# Design review: a minibinder for probable chorismate pyruvate-lyase

The target is the probable chorismate pyruvate-lyase of Halothiobacillus sp.

Target sequence: MNHKRSLPAWRIPRALRPFVLERGSLTAKLNAACTNGEIRVRVLREGWGWATAEEYRRLSLKSARMWIREVELYCDNQCWVYARSLTPPATYRRLRQRFNTLGNRPLGELLFKWRGQQRGAIDIRLNHGRIERSSCFTIFGYPLWVSETFAFTDSPGQNG

Starting binder: MEELKERLYKKWKPKIEKFLKSKGYKNIKILPVIPWFDKLALDFDFIDKDGKKKVGRLYFKNGKIVDYASANEDALKFLKKLFLEDKLQ

This is the structural model for those sequences.
Amino acid sequence: MNHKRSLPAWRIPRALRPFVLERGSLTAKLNAACTNGEIRVRVLREGWGWATAEEYRRLSLKSARMWIREVELYCDNQCWVYARSLTPPATYRRLRQRFNTLGNRPLGELLFKWRGQQRGAIDIRLNHGRIERSSCFTIFGYPLWVSETFAFTDSPGQNG
Amino acid sequence: MEELKERLYKKWKPKIEKFLKSKGYKNIKILPVIPWFDKLALDFDFIDKDGKKKVGRLYFKNGKIVDYASANEDALKFLKKLFLEDKLQ
Repeated sequence: MNHKRSLPAWRIPRALRPFVLERGSLTAKLNAACTNGEIRVRVLREGWGWATAEEYRRLSLKSARMWIREVELYCDNQCWVYARSLTPPATYRRLRQRFNTLGNRPLGELLFKWRGQQRGAIDIRLNHGRIERSSCFTIFGYPLWVSETFAFTDSPGQNG
Repeated sequence: MEELKERLYKKWKPKIEKFLKSKGYKNIKILPVIPWFDKLALDFDFIDKDGKKKVGRLYFKNGKIVDYASANEDALKFLKKLFLEDKLQ
């Protein structure tokens, strides 16, 4: 597949770089930045569905229905991050108990607590003018993809 | 654009409120239409029969519903119905 390179760090707004390039828990970093409150999660969608054609190409996914979870992370009343995860059926079956007990918690926060997890490279692109990062996590070799799109162009927690 | 947001809010709020009230859901809030990437979005919040906070969303492009979302099954089915009806208009 002829894939364009990930955006280089200098093309990421300087105030966003610590968040976009965070290889650990983004949610923990956002909580620390949310001085007026803790990060609140709104679960917009969760269930079986098809990824977009663009996602299948860009992420080199096998053509299959995915367990799709979409959430928005808020500081107070301001959305800071839109997150979308794509979990293949085999990965979902392996991790079904964990998904069934996830509730309103962000998947990205819990991934770092799971034994046997590894995070691939962080791929960075523009998504309708917003910085989006994507990576593949593997849990005992079972992959899933997480994308986070930042709803702001400067450092979160400065203003609303 | 502000006129379009207000028209979409006024058009869809009554149908969403009627549905949610018919299910006996509580703390119903229909939020103003806001931009969402290349679309507009209309959110609503409610408390379901199990006492859990839930949300639903309609997405618009060019004044038409193009997508919808909810983790509440009844709301999701209702939003799908609205989407299909809007396509017939």

Every structure and outcome described here is computed by a predictive model, and none has been measured in an experiment.

## The first helix and the strands facing target R42 and E72

The first mutant, W12->Y in the binder's first helix, is predicted to be harmless, ranking about level with the starting design. Neither aromatic side chain makes lasting contact with the target, which may be why the swap matters so little. The starting design remains the incumbent, the best design so far and the one that receives the next mutation.

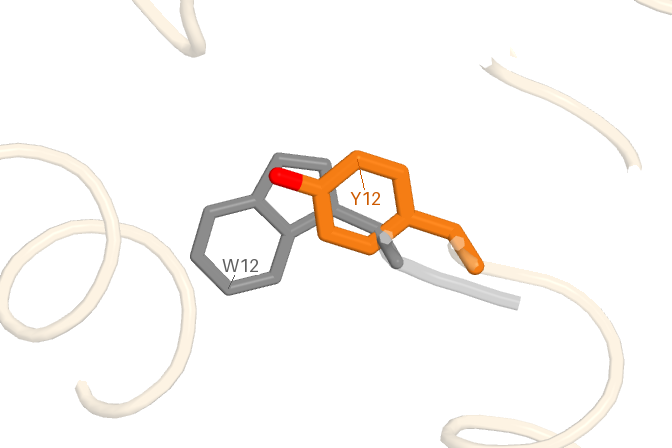
W12->Y, with the old side chain in gray and the new in orange; target residues, blue in the close-ups, are too distant to appear here. Only one of the repeated predictions is pictured each time, with dashes for its possible hydrogen bonds; the text counts only contacts that most of the models share.

D45->W, in the binder's third strand, is predicted to destabilize the complex and is not kept. The aspartate forms a salt bridge with target R42, whereas the tryptophan mutant cannot be placed on the target with confidence. Losing the negative charge beside an arginine is a plausible cause, as is the bulk of the indole ring.

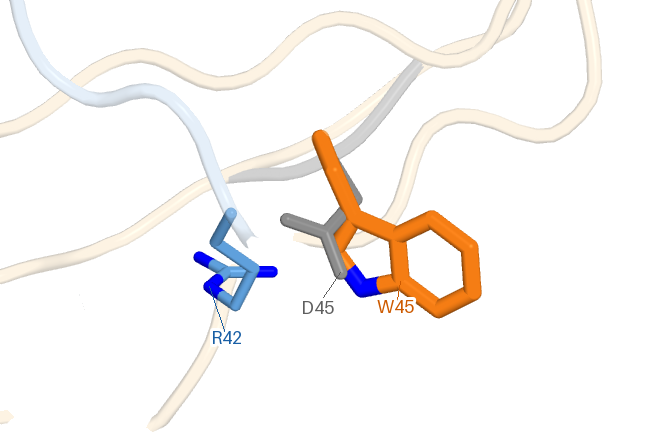
D45->W laid onto the earlier design's pose, beside target R42.

With R57->L in the fourth strand, the binder is less likely to bind, by the model. Binder R57 lies against target L44 and forms a salt bridge with target E72; with leucine, no reliable arrangement emerges. Leucine could in principle supply the nonpolar contact, but it is shorter and offers nothing to a carboxylate, suggesting that the arginine's charged tip matters. The incumbent stays.

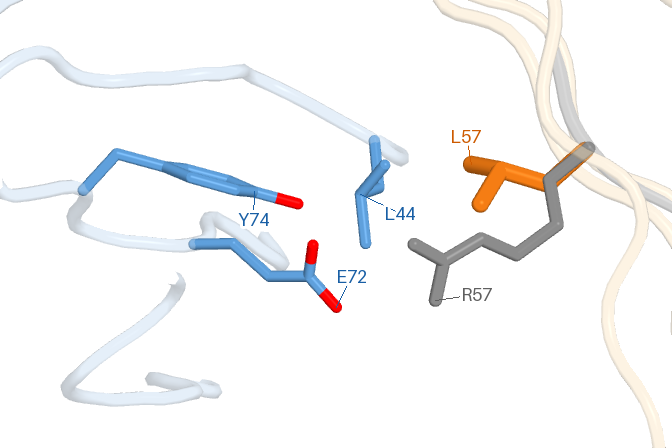
R57->L superimposed on the earlier design's pose, with target L44, E72 and Y74.

The next mutant combines R7->K, K18->E and S22->E in the first helix with N72->H in a binder loop. It is superior by the score and becomes the incumbent, carrying all four mutations forward. None of these positions touches the target consistently, before or after, so the contacts do not explain the gain. The binder becomes more negative, which might suit a site bearing several arginines, but no single mutation can be credited.

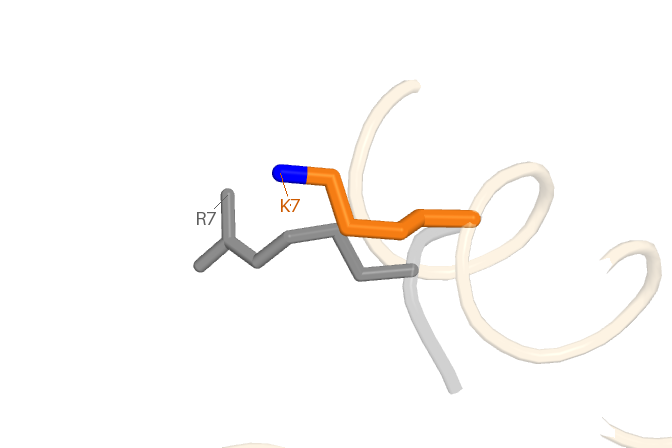
R7->K, with no target residue near enough to draw.

E73->P, in the binder's second helix, is predicted to be harmful and is dropped. Neither residue holds a contact with the target, leaving no direct explanation at the interface. Proline restricts the backbone and removes a negative charge here, and either change could act indirectly.

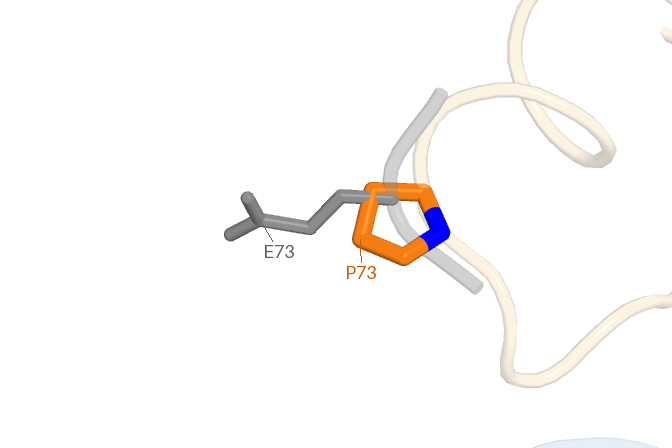
E73->P, with no target residue within drawing range.

R57->Y is far inferior to the incumbent by the score. The arginine's contacts with target L44 and E72 give way to a complex whose geometry is uncertain. Tyrosine can donate a hydrogen bond, but its rigid, neutral ring is probably a poor substitute for a flexible chain ending in a positive charge. Binder R57 is retained.

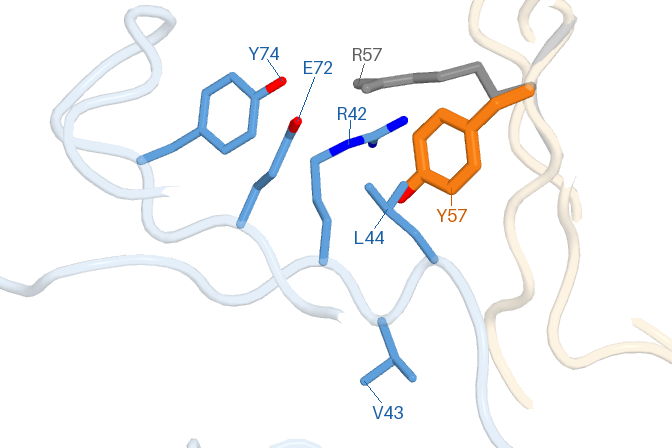
R57->Y laid onto the earlier design's pose, among target R42, V43, L44, E72 and Y74.

## The loop at target H128 and the adjoining sheet

Together, W36->M, F37->E, Y59->M and Y68->Q are predicted to destabilize the complex severely. In the incumbent, W36 on the second strand hydrogen-bonds to target E72 and rests on target Y82, while the loop residue F37 nestles against target Y82, H128, R130 and T149. In the mutant the binder shifts, its M36 only grazes target E72 and Y74, and its E37 forms a salt bridge with target R130.

On the fourth strand, binder M59 loses the tyrosine's faint contact with target L44 and R45. On the fifth, binder Q68 brushes target R45 much as Y68 does. The likeliest reading is that a new salt bridge cannot repay the lost aromatic packing, although the mutations are not tested separately. None is kept.

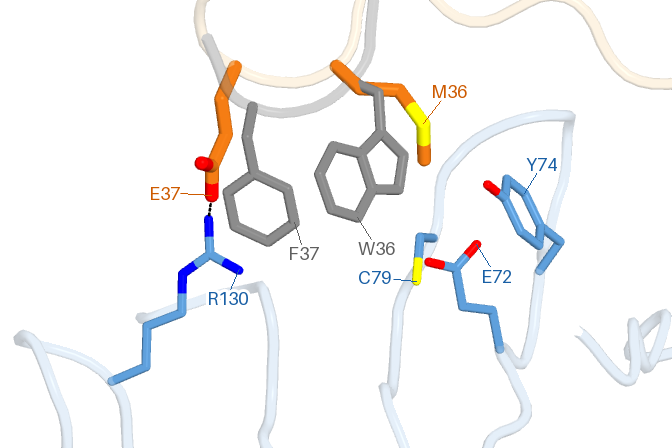
F37->E and W36->M, with the old binder laid onto the new pose beside target E72, Y74, C79 and R130.

A mutant carrying F37->M, D38->I, V55->F and S70->G is much less likely to bind, by the model, and is also set aside. Beforehand, binder F37 sits in its patch around target H128, which binder D38 touches lightly. Binder V55, on the fourth strand, leans on target R42 and L44, and the loop residue S70 shares a backbone-to-backbone hydrogen bond with target L44. Afterwards the model has no dependable placement for the binder. Loss of the ring at 37, crowding at 55 or a looser backbone at 70 could each contribute.

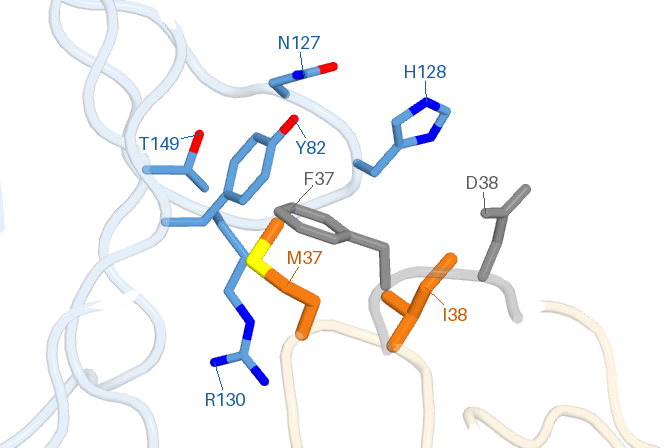
F37->M and D38->I, with target Y82, N127, H128, R130 and T149.

K53->E, in the fourth strand, is predicted to stabilize the complex greatly, and this mutant becomes the incumbent. Neither the lysine nor the glutamate engages the target steadily, so direct contacts cannot account for the result. One inference is longer-range electrostatics: this strand runs near target R42, where an acidic neighbor may be more welcome than a basic one.

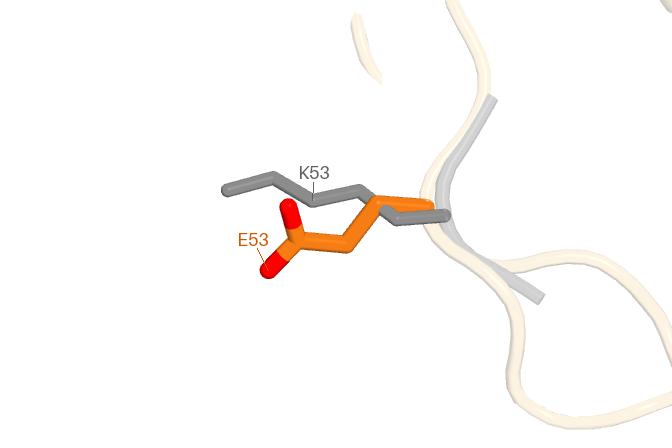
K53->E, with no target residue close enough to show.

The combination of D45->Y, V55->Y, Y59->T and Y68->D is predicted to be very harmful. In the incumbent, D45 pairs with target R42 and V55 packs against that same arginine. Binder Y59 skims target L44 and R45, and binder Y68 makes a backbone hydrogen bond to target R45. The mutant has no well-defined position on the target and is discarded. Surrounding target R42 with bulky rings while removing its acidic partner may be responsible, in line with D45->W, but the other mutations could share the blame.

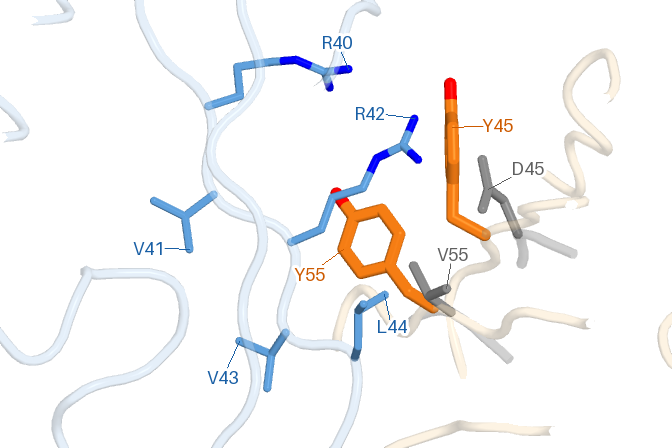
V55->Y and D45->Y, alongside target R40, V41, R42, V43 and L44.

D43->S, in the third strand, is predicted to be helpful and is carried forward. The aspartate's salt bridge with target R42 dwindles to a glancing contact from serine, while binder F37 regains packing against target Y82. Binder D45 still pairs with target R42, so the extra acid may be dispensable. In the starting design, D43 also lies close to the like-charged target E72, and a small neutral residue may sit more comfortably amid these mixed charges.

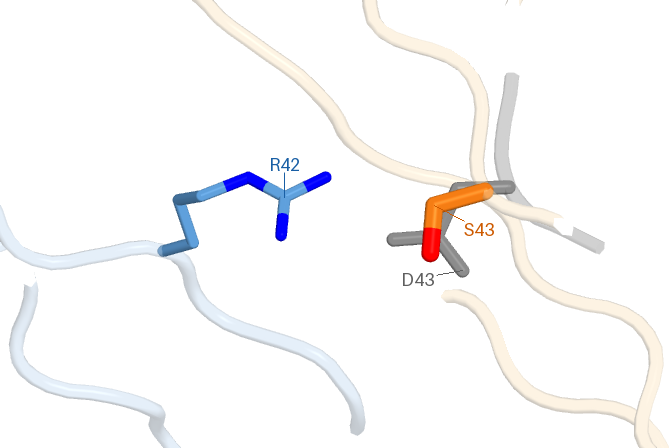
D43->S next to target R42.

## Around target L44, E72 and H128, and the outlying loops

M1->S, L31->W, W36->Y and V55->F give a mutant that is inferior by the score, so the incumbent stands. Binder position 1 has no lasting target contact either way. On the first strand, W31 reaches target N77, where L31 only brushes target R42. Binder Y36 exchanges the tryptophan's packing on target Y82 for contact with target C79 and a hydrogen bond to target E72, and binder F55 covers target L44 as well as R42.

Elsewhere, binder F37, A69 and A71 pick up target A151, L44 and V43 respectively. However, binder F37 and D38 both leave target H128, and binder R57 comes off target L44. The new contacts appear to be worth less than those they displace.

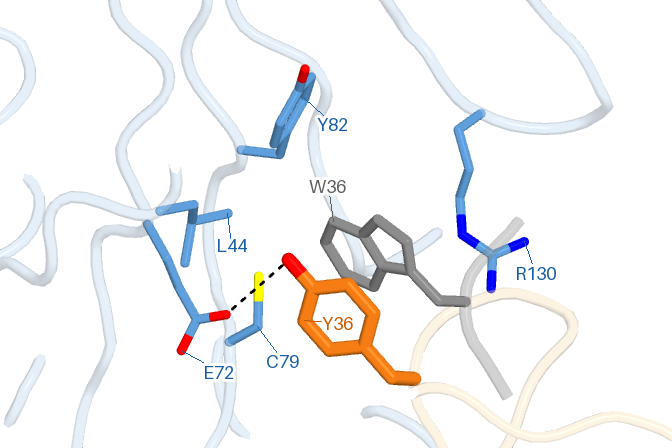
W36->Y, with target L44, E72, C79, Y82 and R130.

Taken together, V55->Y, R57->Q, D67->L and A69->R are predicted to leave the stability of the complex about unchanged. The binder nevertheless moves. Where V55 touches only target R42, Y55 packs against target R42, V43 and N104, and hydrogen-bonds to N104 and the backbone of target V41. Binder Q57 stays on target L44 and replaces its salt bridge with hydrogen bonds to target E72 and Y74.

On the fifth strand, L67 gives up the aspartate's salt bridge with target R45. Binder R69 leaves the alanine's place against target R45 to lie on target L44 and Y82, forming salt bridges with target E70 and E72. Binder F37 gains target F150 and A151, and binder Y59 hydrogen-bonds to target E72, but the loop's contacts with target H128 and the bond from binder Y68 to target R45 disappear. Gains and losses seem to cancel, and the incumbent is kept.

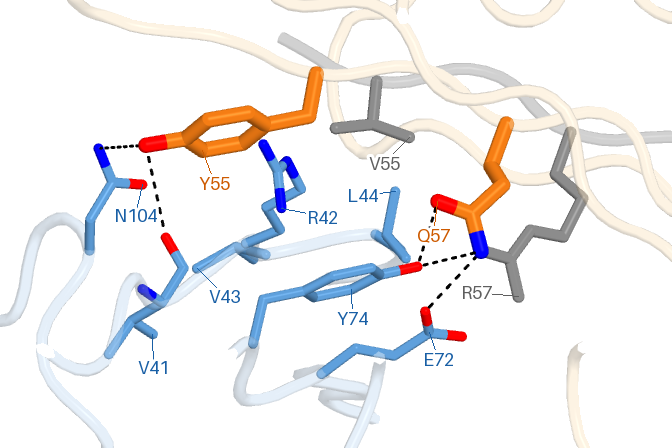
V55->Y and R57->Q, with target V41, R42, V43, L44, E72, Y74 and N104.

The loop mutation N27->D leaves the binder about as likely to bind, by the model, and is not adopted. Neither residue has a persistent target contact. Added negative charge evidently does not help everywhere, so any electrostatic benefit of K53->E probably depends on its location or on removing the lysine.

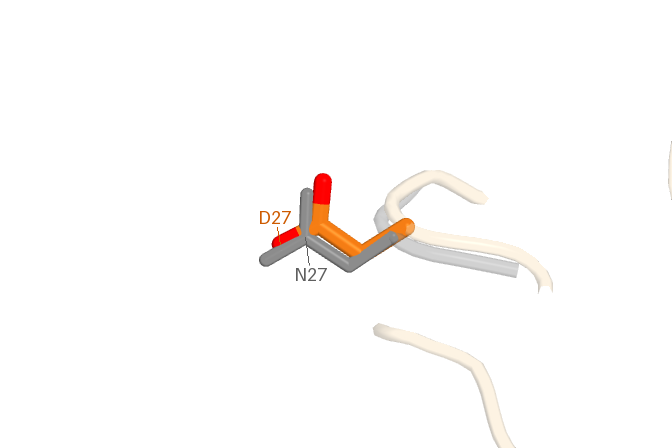
N27->D, with no target residue near enough to appear.

D38->I on its own is predicted to destabilize the complex, and the aspartate stays. Both side chains rest against target H128, so the contacts alone do not reveal why. Aspartate may better suit the loop's backbone shape, or the polar surroundings of target H128 and R130, than a branched hydrocarbon does.

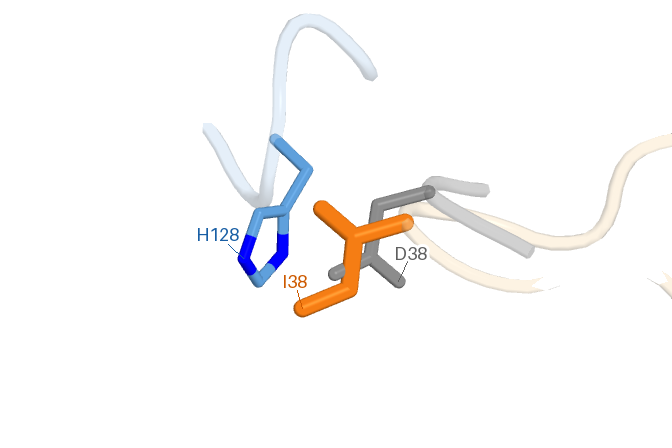
D38->I beside target H128.

As a single mutation, R57->Q is predicted to be very harmful and is rejected. Arginine packs against target L44 and pairs with target E72, despite lying near the positive target R42; with glutamine, the model cannot settle on a bound arrangement. The same mutation is tolerated alongside V55->Y, D67->L and A69->R, possibly because binder R69 then supplies the positive partner for target E72. That reading also fits the losses with leucine and tyrosine.

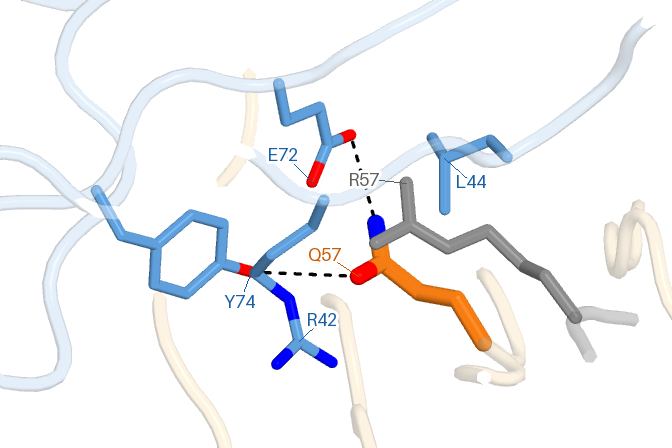
R57->Q, with target R42, L44, E72 and Y74.

## What the target wants from a binder

The best design overall is the incumbent established by D43->S, which also carries R7->K, K18->E, S22->E, K53->E and N72->H. It is far superior to the starting design by the score, and its interface is predicted with confidence.

Best design: MEELKEKLYKKWKPKIEEFLKEKGYKNIKILPVIPWFDKLALSFDFIDKDGKEKVGRLYFKNGKIVDYASAHEDALKFLKKLFLEDKLQ

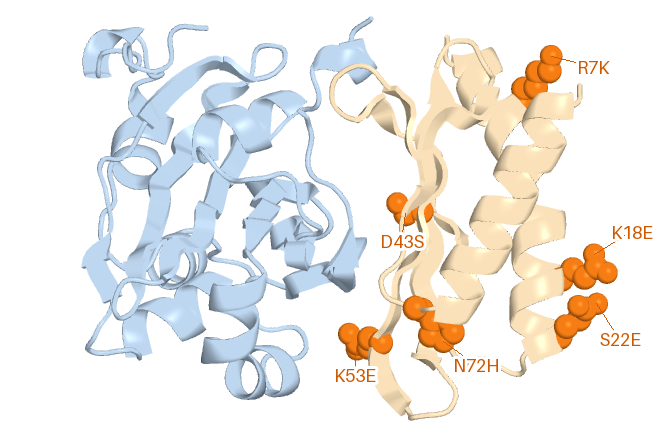
The whole final complex, with the target in pale blue, the binder in pale orange and the side chains that differ from the start as orange spheres.

The predictions favor a binder sheet that matches the charges on the target's exposed strands. The clearest requirement is arginine at binder position 57, lying across target L44 to reach target E72. An acid at binder position 45 is favored opposite target R42, with a small neutral serine at binder position 43. Valine at binder position 55 suffices to pack against that arginine; aromatic replacements appear only in combinations, none of which improves on its incumbent.

At the edge of the sheet, the best model joins the backbone of binder S70 to that of target L44. It surrounds target R45 with a salt bridge from binder D67, a backbone hydrogen bond from binder Y68 and packing from binder A69 and A71. These positions are not tested singly. Nor are binder W36 and F37, though the predictions lean toward keeping these aromatic rings, W36 on target Y82 and F37 against target Y82, H128, R130 and T149. Beside them, aspartate is preferred to isoleucine at binder position 38.

Outside the direct contacts, the predictions strongly favor glutamate over lysine at binder position 53 and disfavor proline at 73. Within the interface, they argue against leaving target E72 without a positive partner, replacing binder D45 with a bulky ring, or assuming that new contacts will outweigh the loss of those at target H128.